# Side-chain changes in a nanobody directed at a heavy-metal-associated domain protein

The site on this heavy-metal-associated domain-containing protein from Negativicutes poses a mixed chemical problem. Its strands expose arginines, small polar side chains and leucines side by side, so a binder must accommodate charge, hydrogen bonding and nonpolar surface together. Every structure and binding outcome here is a computed prediction, with no experimental measurement behind it.

Target sequence: MSFIGNFQIPTNTLDLFIRSVDISSYLPGRVRLYSNNLIGNADLEAQIQSQLGSFAEIDSVQTNVTSGSILILYTPERLRQNADLRKVEEYIMTHARRK

Starting nanobody sequence: QWQLVESGGGLVQAGGSLRLSCTASGFTLSSYDMGWYRQTAGNEREWVAFIDDDGDPVYADSVEGRFTISRDNAKNTVYLQMNSLKPEDTAVYYCAAEGEDGEGGDPIEYWGQGTPVTVSS

Predicted complex (target, then binder):
Amino acid sequence: MSFIGNFQIPTNTLDLFIRSVDISSYLPGRVRLYSNNLIGNADLEAQIQSQLGSFAEIDSVQTNVTSGSILILYTPERLRQNADLRKVEEYIMTHARRK
Amino acid sequence: QWQLVESGGGLVQAGGSLRLSCTASGFTLSSYDMGWYRQTAGNEREWVAFIDDDGDPVYADSVEGRFTISRDNAKNTVYLQMNSLKPEDTAVYYCAAEGEDGEGGDPIEYWGQGTPVTVSS
């Protein structure tokens, strides 16, 4: 699966996803997201796991369909070498409820 | 009263090893996901290692192969074995426990006070 290599595209899948969820907390290497739509939704869970897990720069994606939680663990230095992912991280940093 | 207490930090030469411990009091670690984080002066705290309540670990790329996280639920303790230490591993190391709730995916619930690690070249 090809990752988005040109962030000039305003509707790329990852960017749209991140804008569609609540960003609960951020630390370098650890992001927690919340989606009310994930609650009780195993099909969406599988889709999230598949799409986020396809990024080589992400070390772990853990989902919880009871709480709606999505925990993303990554290595900041590695992720930041990908300009598109670095911009997503910058968006997360500025929009997280807790830091 | 609930707390996490880290120990085992100190001064070590490059190439050396340290074992950090994190012991909980006032609550039982067995149902918590646990993590180690580190902070250098002037920088944000960053994730280093994670272990879920089933004991499955995940590491930041910068420490994978050198650090090992483990848990001993009978001792209410999480460990970070740090081998082949480098000067860039110098930081204050914090352990943290994350509880799940039914809403919002709340952040880390408990932080320790931190234990300093200095790796000299």
């Amino acid at each position: 699966m090809s990752f988005i290599g040109n962030f000039q595209i305003p509707t790329n899948t990852l960017d749209l996803f991140i804008r569609s969820v609540d960003i609960s907390s951020y630390l370098p290497g650890r992001v927690r997201l919340y989606s009310n739509n994930l609650i009780g939704n195993a099909d969406l869970e599988a889709q999230i796991q598949s799409q986020l897990g396809s990024f080589a720069e992400i070390d772990s994606v853990q989902t919880n369909v009871t709480s709606g939680s999505i925990l993303i663990l990554y290595t900041p230095e590695r992720l930041r070498q990908n300009a598109d992912l670095r911009k997503v991280e910058e968006y997360i940093m500025t929009h997280a409820r807790r830091k | 009263q609930w707390q996490l207490v880290e120990s085992g930090g100190g001064l070590v030469q490059a190439g050396g090893s340290l074992r950090l411990s994190c012991t909980a009091s006032g609550f039982t670690l067995s149902s918590y996901d646990m993590g180690w984080y580190r902070q250098t002066a002037g920088n944000e705290r960053e994730w280093v290692a994670f272990i879920d309540d089933d004991g499955d670990p995940v590491y930041a790329d910068s420490v994978e192969g050198r650090f090992t996280i483990s848990r001993d639920n009978a001792k209410n303790t999480v460990y970070l074995q740090m081998n082949s230490l480098k000067p860039e591993d110098t930081a204050v190391y914090y352990c943290a426990a994350e509880g799940e709730d039914g809403e919002g995916g709340d952040p880390i619930e408990y932080w320790g006070q931190g234990t300093p690690v200095t790796v000299s070249s």

Numbering is sequential along each chain and follows no antibody scheme. In the starting model, the binder's framework and second complementarity-determining region (CDR2) cover target Leu27, Pro28, Leu71 and Leu73, while CDR3 lies near target Arg30 and Arg32. Each design is made from the running best, initially this nanobody, and its mutations are carried forward only where stated.

(1) Following the introduction of tyrosine in place of Glu103, serine in place of Gly104 and isoleucine in place of Pro107, predicted binding is greatly reduced. Originally, the binder's Gly104 backbone hydrogen-bonds to target Ser24, and its Pro107 rests against target Arg98. The variant cannot be placed reliably. Replacing both a glycine and a proline may reshape CDR3, but no single mutation can be blamed.

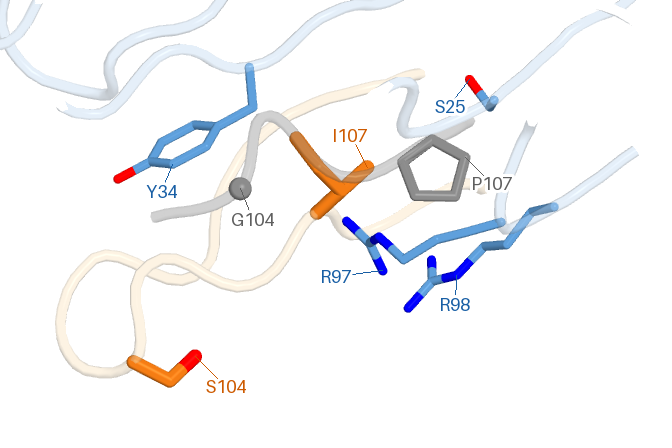
Isoleucine in place of Pro107 and serine in place of Gly104, overlaid on the earlier pose, with old side chains gray, new ones orange and target Ser25, Tyr34, Arg97 and Arg98 blue. Here and below, any dashes link polar atoms that lie close in one sampled model; a bond that most other predictions lack is treated as absent in the text.

(2) Serine in place of Glu98 with methionine in place of Glu103, both within CDR3, is predicted to strongly disfavor binding. Binder Glu98 forms salt bridges with target Arg30 and Arg32, whereas binder Glu103 has no lasting contact. No dependable pose emerges, plausibly because a short, neutral serine cannot pair with the arginines, although the two mutations are not separated.

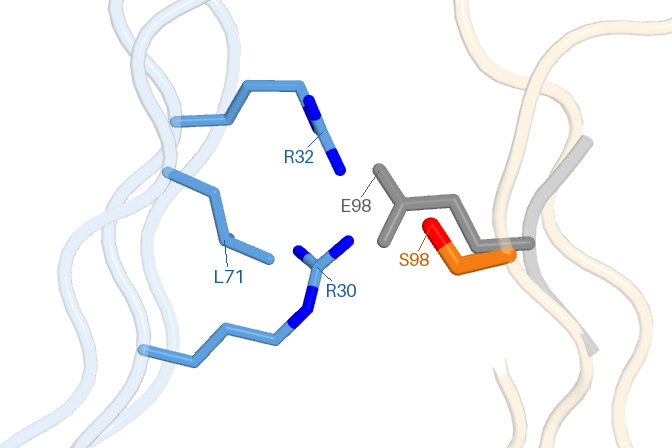
Serine in place of Glu98, overlaid on the earlier pose beside target Arg30, Arg32 and Leu71.

(3) With lysine in place of Val58, serine in place of Glu100 and tryptophan in place of Gly105, we expect binding to be weaker than the running best's. In CDR2, valine contacts target Asp59 and Ser60, while lysine contacts Ser60 and Leu73. Serine drops the glutamate's hydrogen bond to target Asn64, and tryptophan settles against target Ser24 and Arg97. Binder Tyr37 also loses its hydrogen bond to target Arg30, so the added packing may not repay the polar losses.

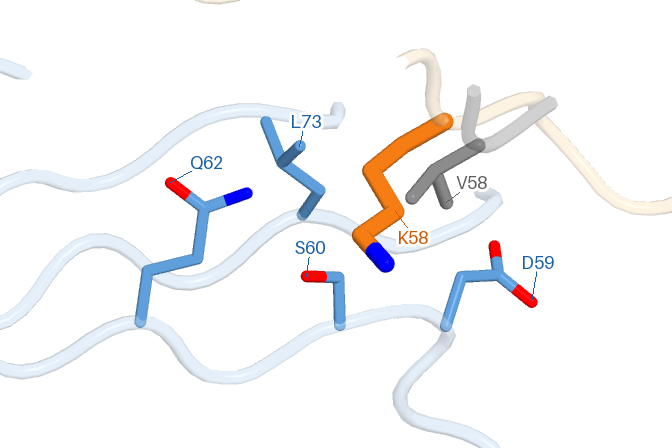
Lysine in place of Val58, with target Asp59, Ser60, Gln62 and Leu73.

(4) In the modelled complex, the variant with tyrosine in place of Glu98 binds far less favorably than the running best. The carboxylate that bridges target Arg30 and Arg32 is gone, and the binder finds no reliable position. This single mutation suggests that a neutral aromatic ring cannot stand in for negative charge at the arginine pair.

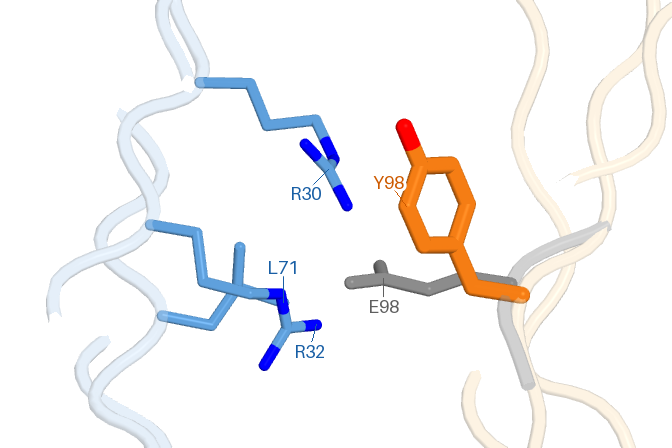
Tyrosine in place of Glu98, overlaid on the earlier pose beside target Arg30, Arg32 and Leu71.

(5) With tryptophan in place of Val58, predicted binding is sharply reduced. The compact valine sits against target strand residues Asp59 and Ser60, whereas the variant has no well-defined pose. The indole is probably too bulky for this position.

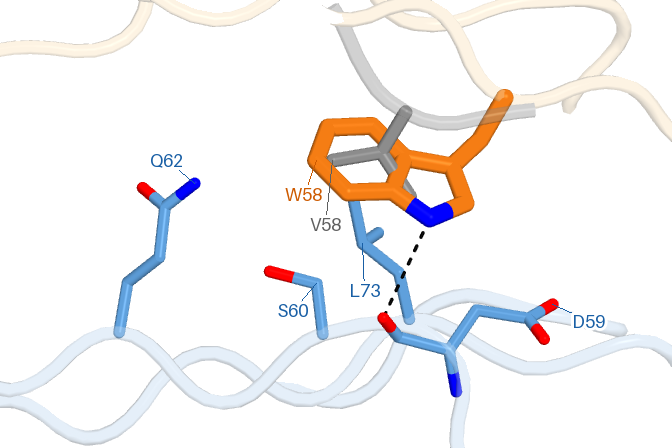
Tryptophan in place of Val58, with target Asp59, Ser60, Gln62 and Leu73.

(6) Arginine in place of Gly105 within CDR3 is predicted to favor binding, and this design becomes the running best. The glycine only grazes target Ser24, Arg32 and Tyr34, and the arginine is similarly marginal at target Ser24 and Arg97. Elsewhere, binder Pro107 moves from target Arg98 to Arg32, and binder Glu46 gains contact with target Pro76. The benefit may therefore be indirect, arising from loop shape.

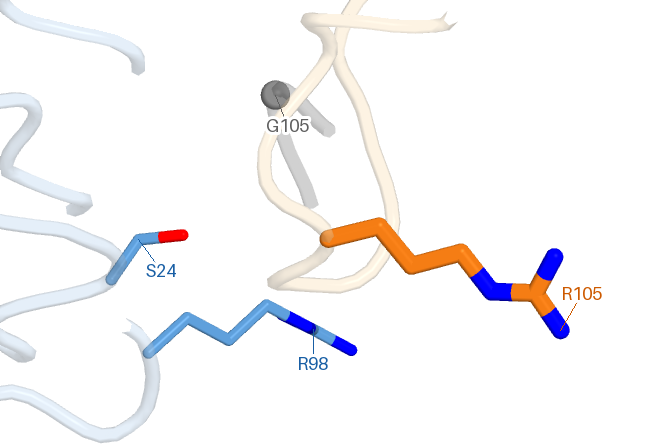
Arginine in place of Gly105 near target Ser24 and Arg98, with the earlier binder overlaid on the new pose.

(7) For the variant with glycine in place of Asp106, we expect weaker binding than the running best's. In the running best, the aspartate lies against target Ser25 and forms a salt bridge with target Arg30; glycine merely brushes target Ser24 and Arg32. Binder Glu100 gains a salt bridge to target Arg32 and a hydrogen bond to target Asn64, apparently without making up the loss.

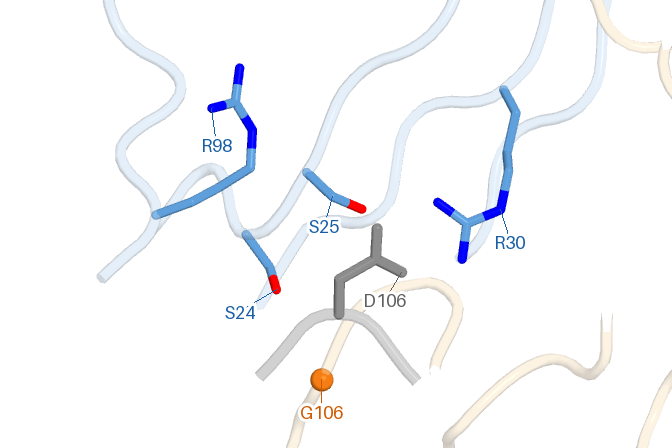
Glycine in place of Asp106, with target Ser24, Ser25, Arg30 and Arg98.

(8) As modelled, the variant with phenylalanine in place of Glu98, leucine in place of Gly104 and serine in place of Asp106 binds far less favorably than the running best. Two acids that pair with the target's arginines disappear, along with a glycine that has little contact, and no trustworthy pose remains. Charge loss is a likely cause, consistent with design 4.

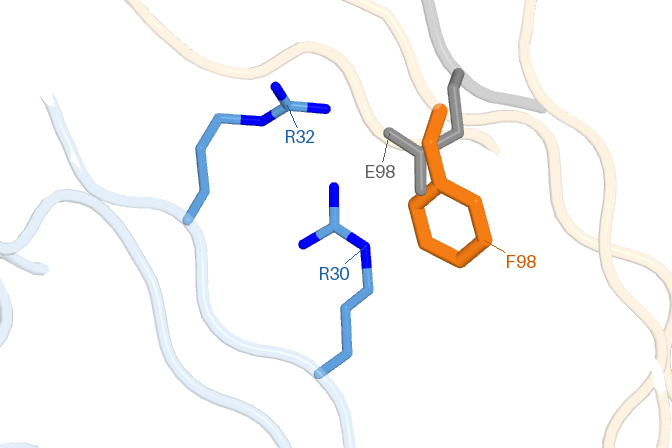
Phenylalanine in place of Glu98, with target Arg30 and Arg32.

(9) Following the introduction of aspartate in place of Glu100, glycine in place of Asp106 and glutamate in place of Pro107, predicted binding is enhanced, and all three are carried forward. Binder position 100 has no stable contact before or after. Position 106 trades its salt bridge with target Arg30 for a backbone hydrogen bond, and position 107 trades packing on target Arg32 for glancing contacts. Binder Asp101 gains a hydrogen bond to target Asn64. Since the same glycine is unfavorable alone in design 7, context matters; the new glutamate may restore local negative charge.

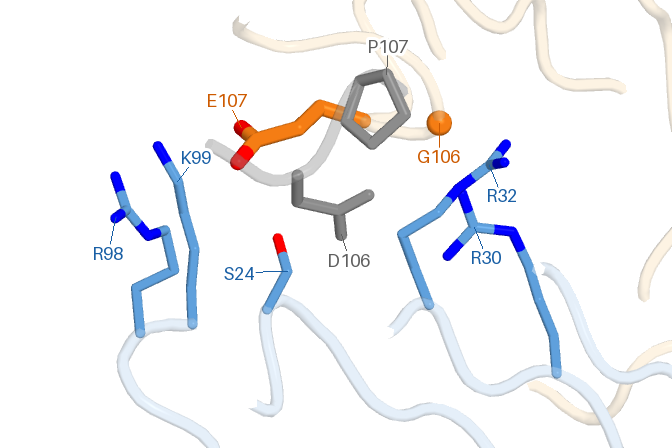
Glycine in place of Asp106 and glutamate in place of Pro107 near target Ser24, Arg30, Arg32, Arg98 and Lys99, with the earlier binder overlaid.

(10) Combining valine in place of Phe50, tryptophan in place of Glu98 and glutamine in place of Gly106 is predicted to strongly disfavor binding. The phenylalanine covers target Gln62, Leu71 and Leu73, but valine reaches only Leu73. Tryptophan lies against target Leu27 and Arg30 without the glutamate's salt bridges, and glutamine loses the backbone bond to Arg30. The binder shifts, and new salt bridges from its Asp33 and Glu107 to the target's arginines appear insufficient to compensate.

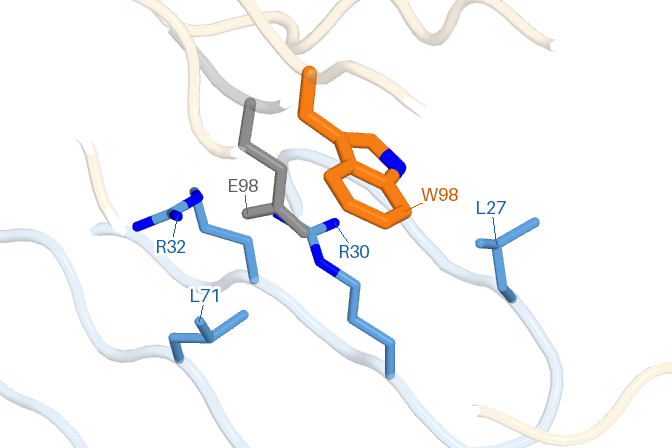
Tryptophan in place of Glu98, with target Leu27, Arg30, Arg32 and Leu71.

(11) With isoleucine in place of Leu29 in CDR1 and serine in place of Glu109 in CDR3, binding is expected to be weaker than the running best's. Neither position holds a target contact before or after. Binder Asp101 loses its hydrogen bond to target Asn64, while binder Arg105 gains a backbone bond to target Ser24. The effect seems indirect, and the contacts do not settle its cause.

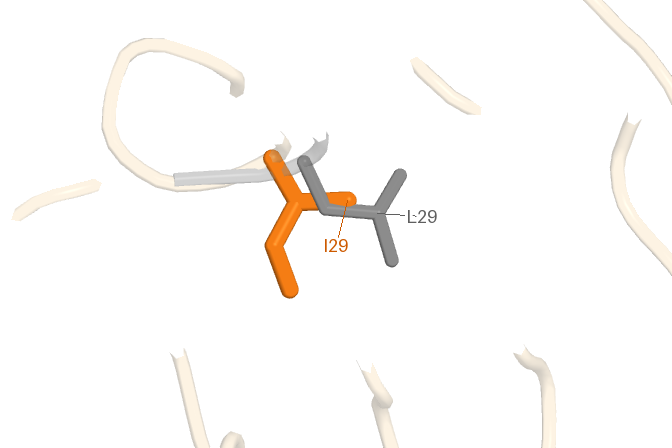
Isoleucine in place of Leu29, with no target residue close enough to draw.

(12) In the computed complex, the variant with tyrosine in place of Val58 binds much less favorably than the running best. Valine now contacts target Asp59, Ser60 and Leu73; tyrosine keeps only Ser60 and adds Gln62. Hydrogen bonds from binder Asp101 to target Asn64 and from binder Arg105 to target Tyr34 also disappear. Together with design 5, this suggests that a large ring here disturbs the wider fit.

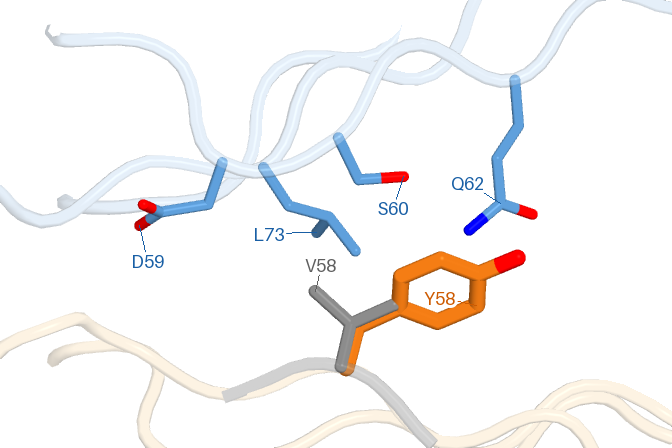
Tyrosine in place of Val58, with target Asp59, Ser60, Gln62 and Leu73.

(13) With serine in place of Glu103, predicted binding is essentially unaltered, and the running best keeps its glutamate. Neither side chain engages the target consistently, which may explain the tolerance. A new backbone hydrogen bond from binder Gly106 to target Tyr34 brings no evident advantage.

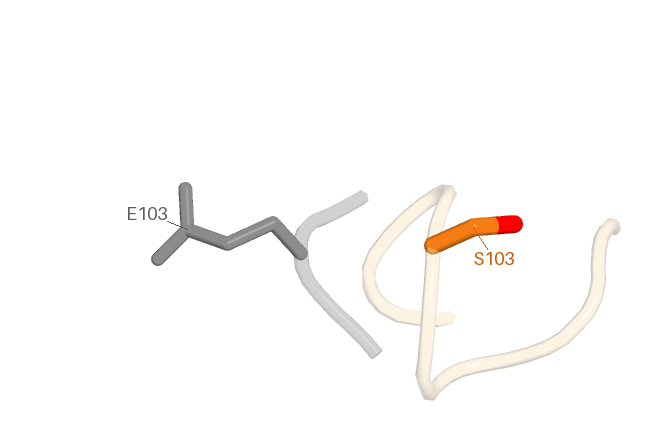
Serine in place of Glu103, with the earlier binder overlaid and no target residue in range.

(14) Serine in place of Arg105 with isoleucine in place of Glu107 is predicted to strongly disfavor binding. In the running best, the arginine makes a backbone hydrogen bond to target Tyr34, and the glutamate skims target Ser24, Arg30 and Lys99. The variant's placement is uncertain. Altered loop shape or loss of an acid near basic target residues could each contribute.

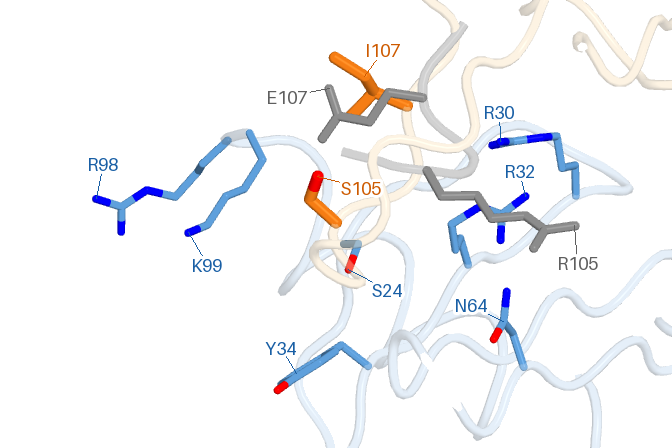
Isoleucine in place of Glu107 and serine in place of Arg105, with target residues including Ser24, Arg30, Tyr34 and Lys99.

(15) For the variant with glycine in place of Asp101, histidine in place of Gly106 and isoleucine in place of Glu107, we expect far weaker binding than the running best's. The first mutation removes the hydrogen bond to target Asn64, and the second position loses its backbone bond to target Arg30. Isoleucine meets target Arg32 and Ser69 and bonds through the backbone to target Tyr34. However, the pose changes, and binder Glu46 and Val58 lose packing, which suggests that local gains come at the expense of the overall fit.

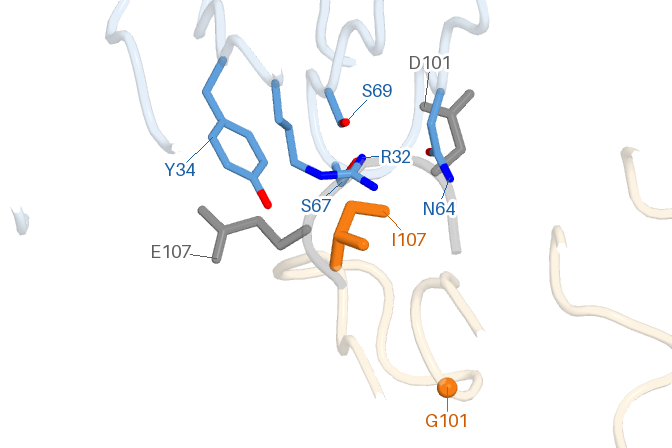
Isoleucine in place of Glu107 and glycine in place of Asp101 near target Arg32, Tyr34, Asn64, Ser67 and Ser69, with the earlier binder overlaid.

(16) As modelled, the variant with glutamate in place of Ile108 binds far less favorably than the running best. Isoleucine rests against target Arg30, whereas glutamate makes no sustained contact despite its complementary charge. The binder moves, separating its Glu46 from target Pro28 and Pro76 and its Val58 from target Leu73. Binder Glu109 gains a salt bridge to target Arg30, but binder Asp61 approaches the like-charged target Asp59. Position 108 appears to need nonpolar packing.

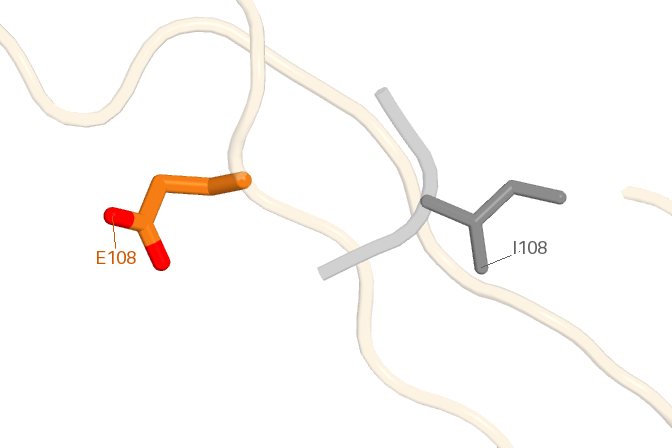
Glutamate in place of Ile108, with the earlier binder overlaid and no target residue near enough to show.

(17) Following the introduction of leucine in place of Asp53 and serine in place of Gly102, predicted binding is enhanced, and both enter the running best. Position 53 in CDR2 has no persistent contact in either form. The glycine grazes target Ser67, and the serine grazes target Asn64 and Thr66. Neighboring binder Asp101 gains a hydrogen bond to target Ser69, perhaps reflecting a better-seated loop, but neither mutation can be credited alone.

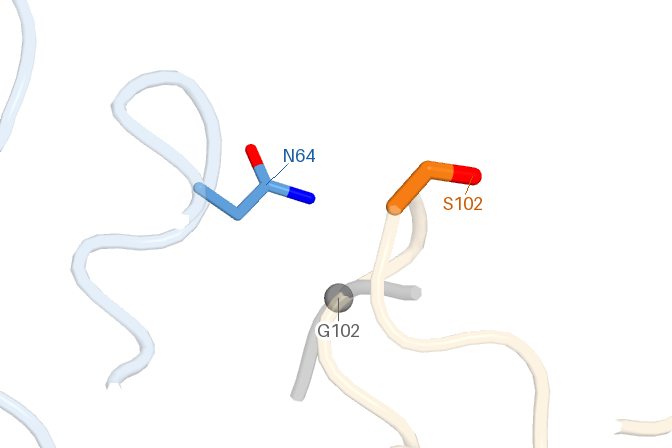
Serine in place of Gly102 near target Asn64, with the earlier binder overlaid.

(18) Glutamine in place of Asp101 within CDR3 is predicted to disfavor binding. The aspartate now forms a salt bridge with target Arg32 and hydrogen bonds with target Asn64, Ser67 and Ser69. Glutamine maintains none of these, probably because this polar cluster suits a short carboxylate better than a longer, neutral amide.

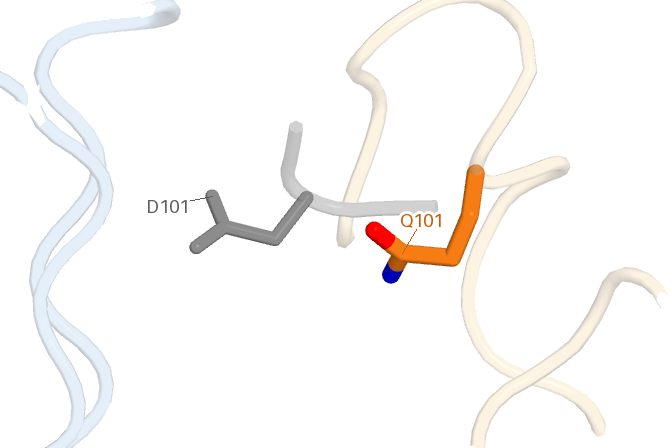
Glutamine in place of Asp101, with the earlier binder overlaid and no target residue in range.

(19) With glutamine in place of Gly104, we expect binding to be far weaker than the running best's. Glycine lightly touches target Tyr34 and Ser67, and glutamine only Tyr34. Binder Asp101, however, loses its backbone bond to target Ser67 and its hydrogen bond to target Ser69. Glycine may permit a turn that holds the aspartate in position.

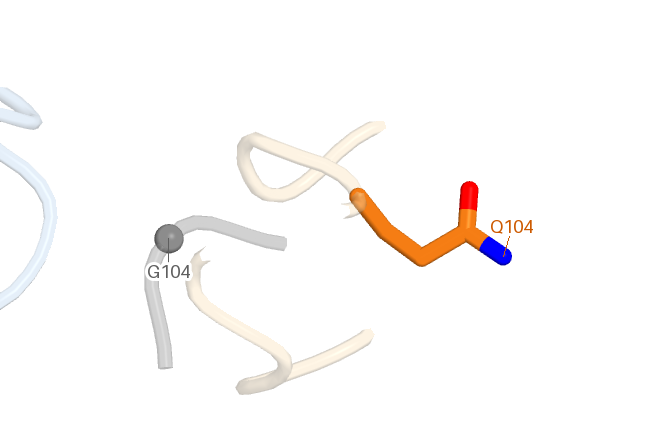
Glutamine in place of Gly104, with the earlier binder overlaid and no target residue close enough to draw.

The overall best is design 17, which has a confidently modelled interface and is predicted to bind far better than the starting nanobody. Its mutations give the binder Leu53, Asp100, Ser102, Arg105, Gly106 and Glu107.

Final nanobody sequence: QWQLVESGGGLVQAGGSLRLSCTASGFTLSSYDMGWYRQTAGNEREWVAFIDLDGDPVYADSVEGRFTISRDNAKNTVYLQMNSLKPEDTAVYYCAAEGDDSEGRGEIEYWGQGTPVTVSS

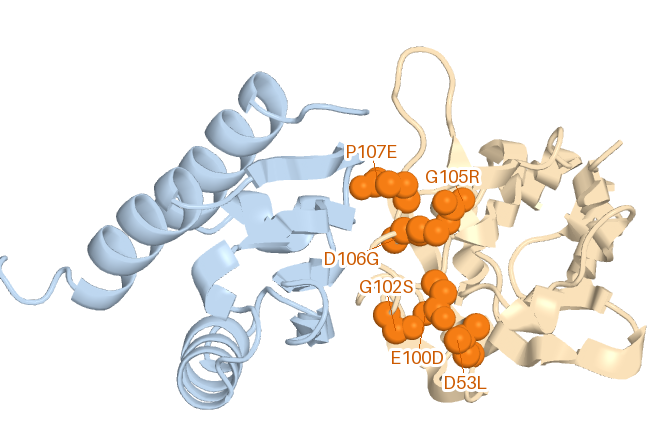
The whole final complex, with the target pale blue, the binder pale orange and side chains that differ from the start as orange spheres.

Against this target, the predictions favor precisely placed acids in CDR3. Binder Glu98 pairs with target Arg30 and Arg32, and binder Asp101 links target Arg32 with Asn64, Ser67 and Ser69. They also favor nonpolar isoleucine at binder position 108, compact valine at 58 and glycine at 104. Arginine at 105 helps, apparently indirectly. Glycine at 106, whose backbone bonds to both target arginines, is favored only in combination, here with binder Asp100 and Glu107; the latter finally hydrogen-bonds to target Ser24 and Ser25.

Aromatic residues carry much of the remaining modelled interface. Binder Tyr37 and Trp111 cover target Leu27, binder Trp47 and Phe50 meet target Leu73, and Phe50 also covers target Leu71. Binder Glu44 and Asp61 add salt bridges to target Lys99 and Arg78, respectively. None of these binder positions is mutated alone, so the case for them rests mainly on contacts.

The predictions disfavor removing the charge at binder position 98 or 101, placing large rings at 58, putting glutamine at 104, or introducing an acid at 108 merely because an arginine lies nearby.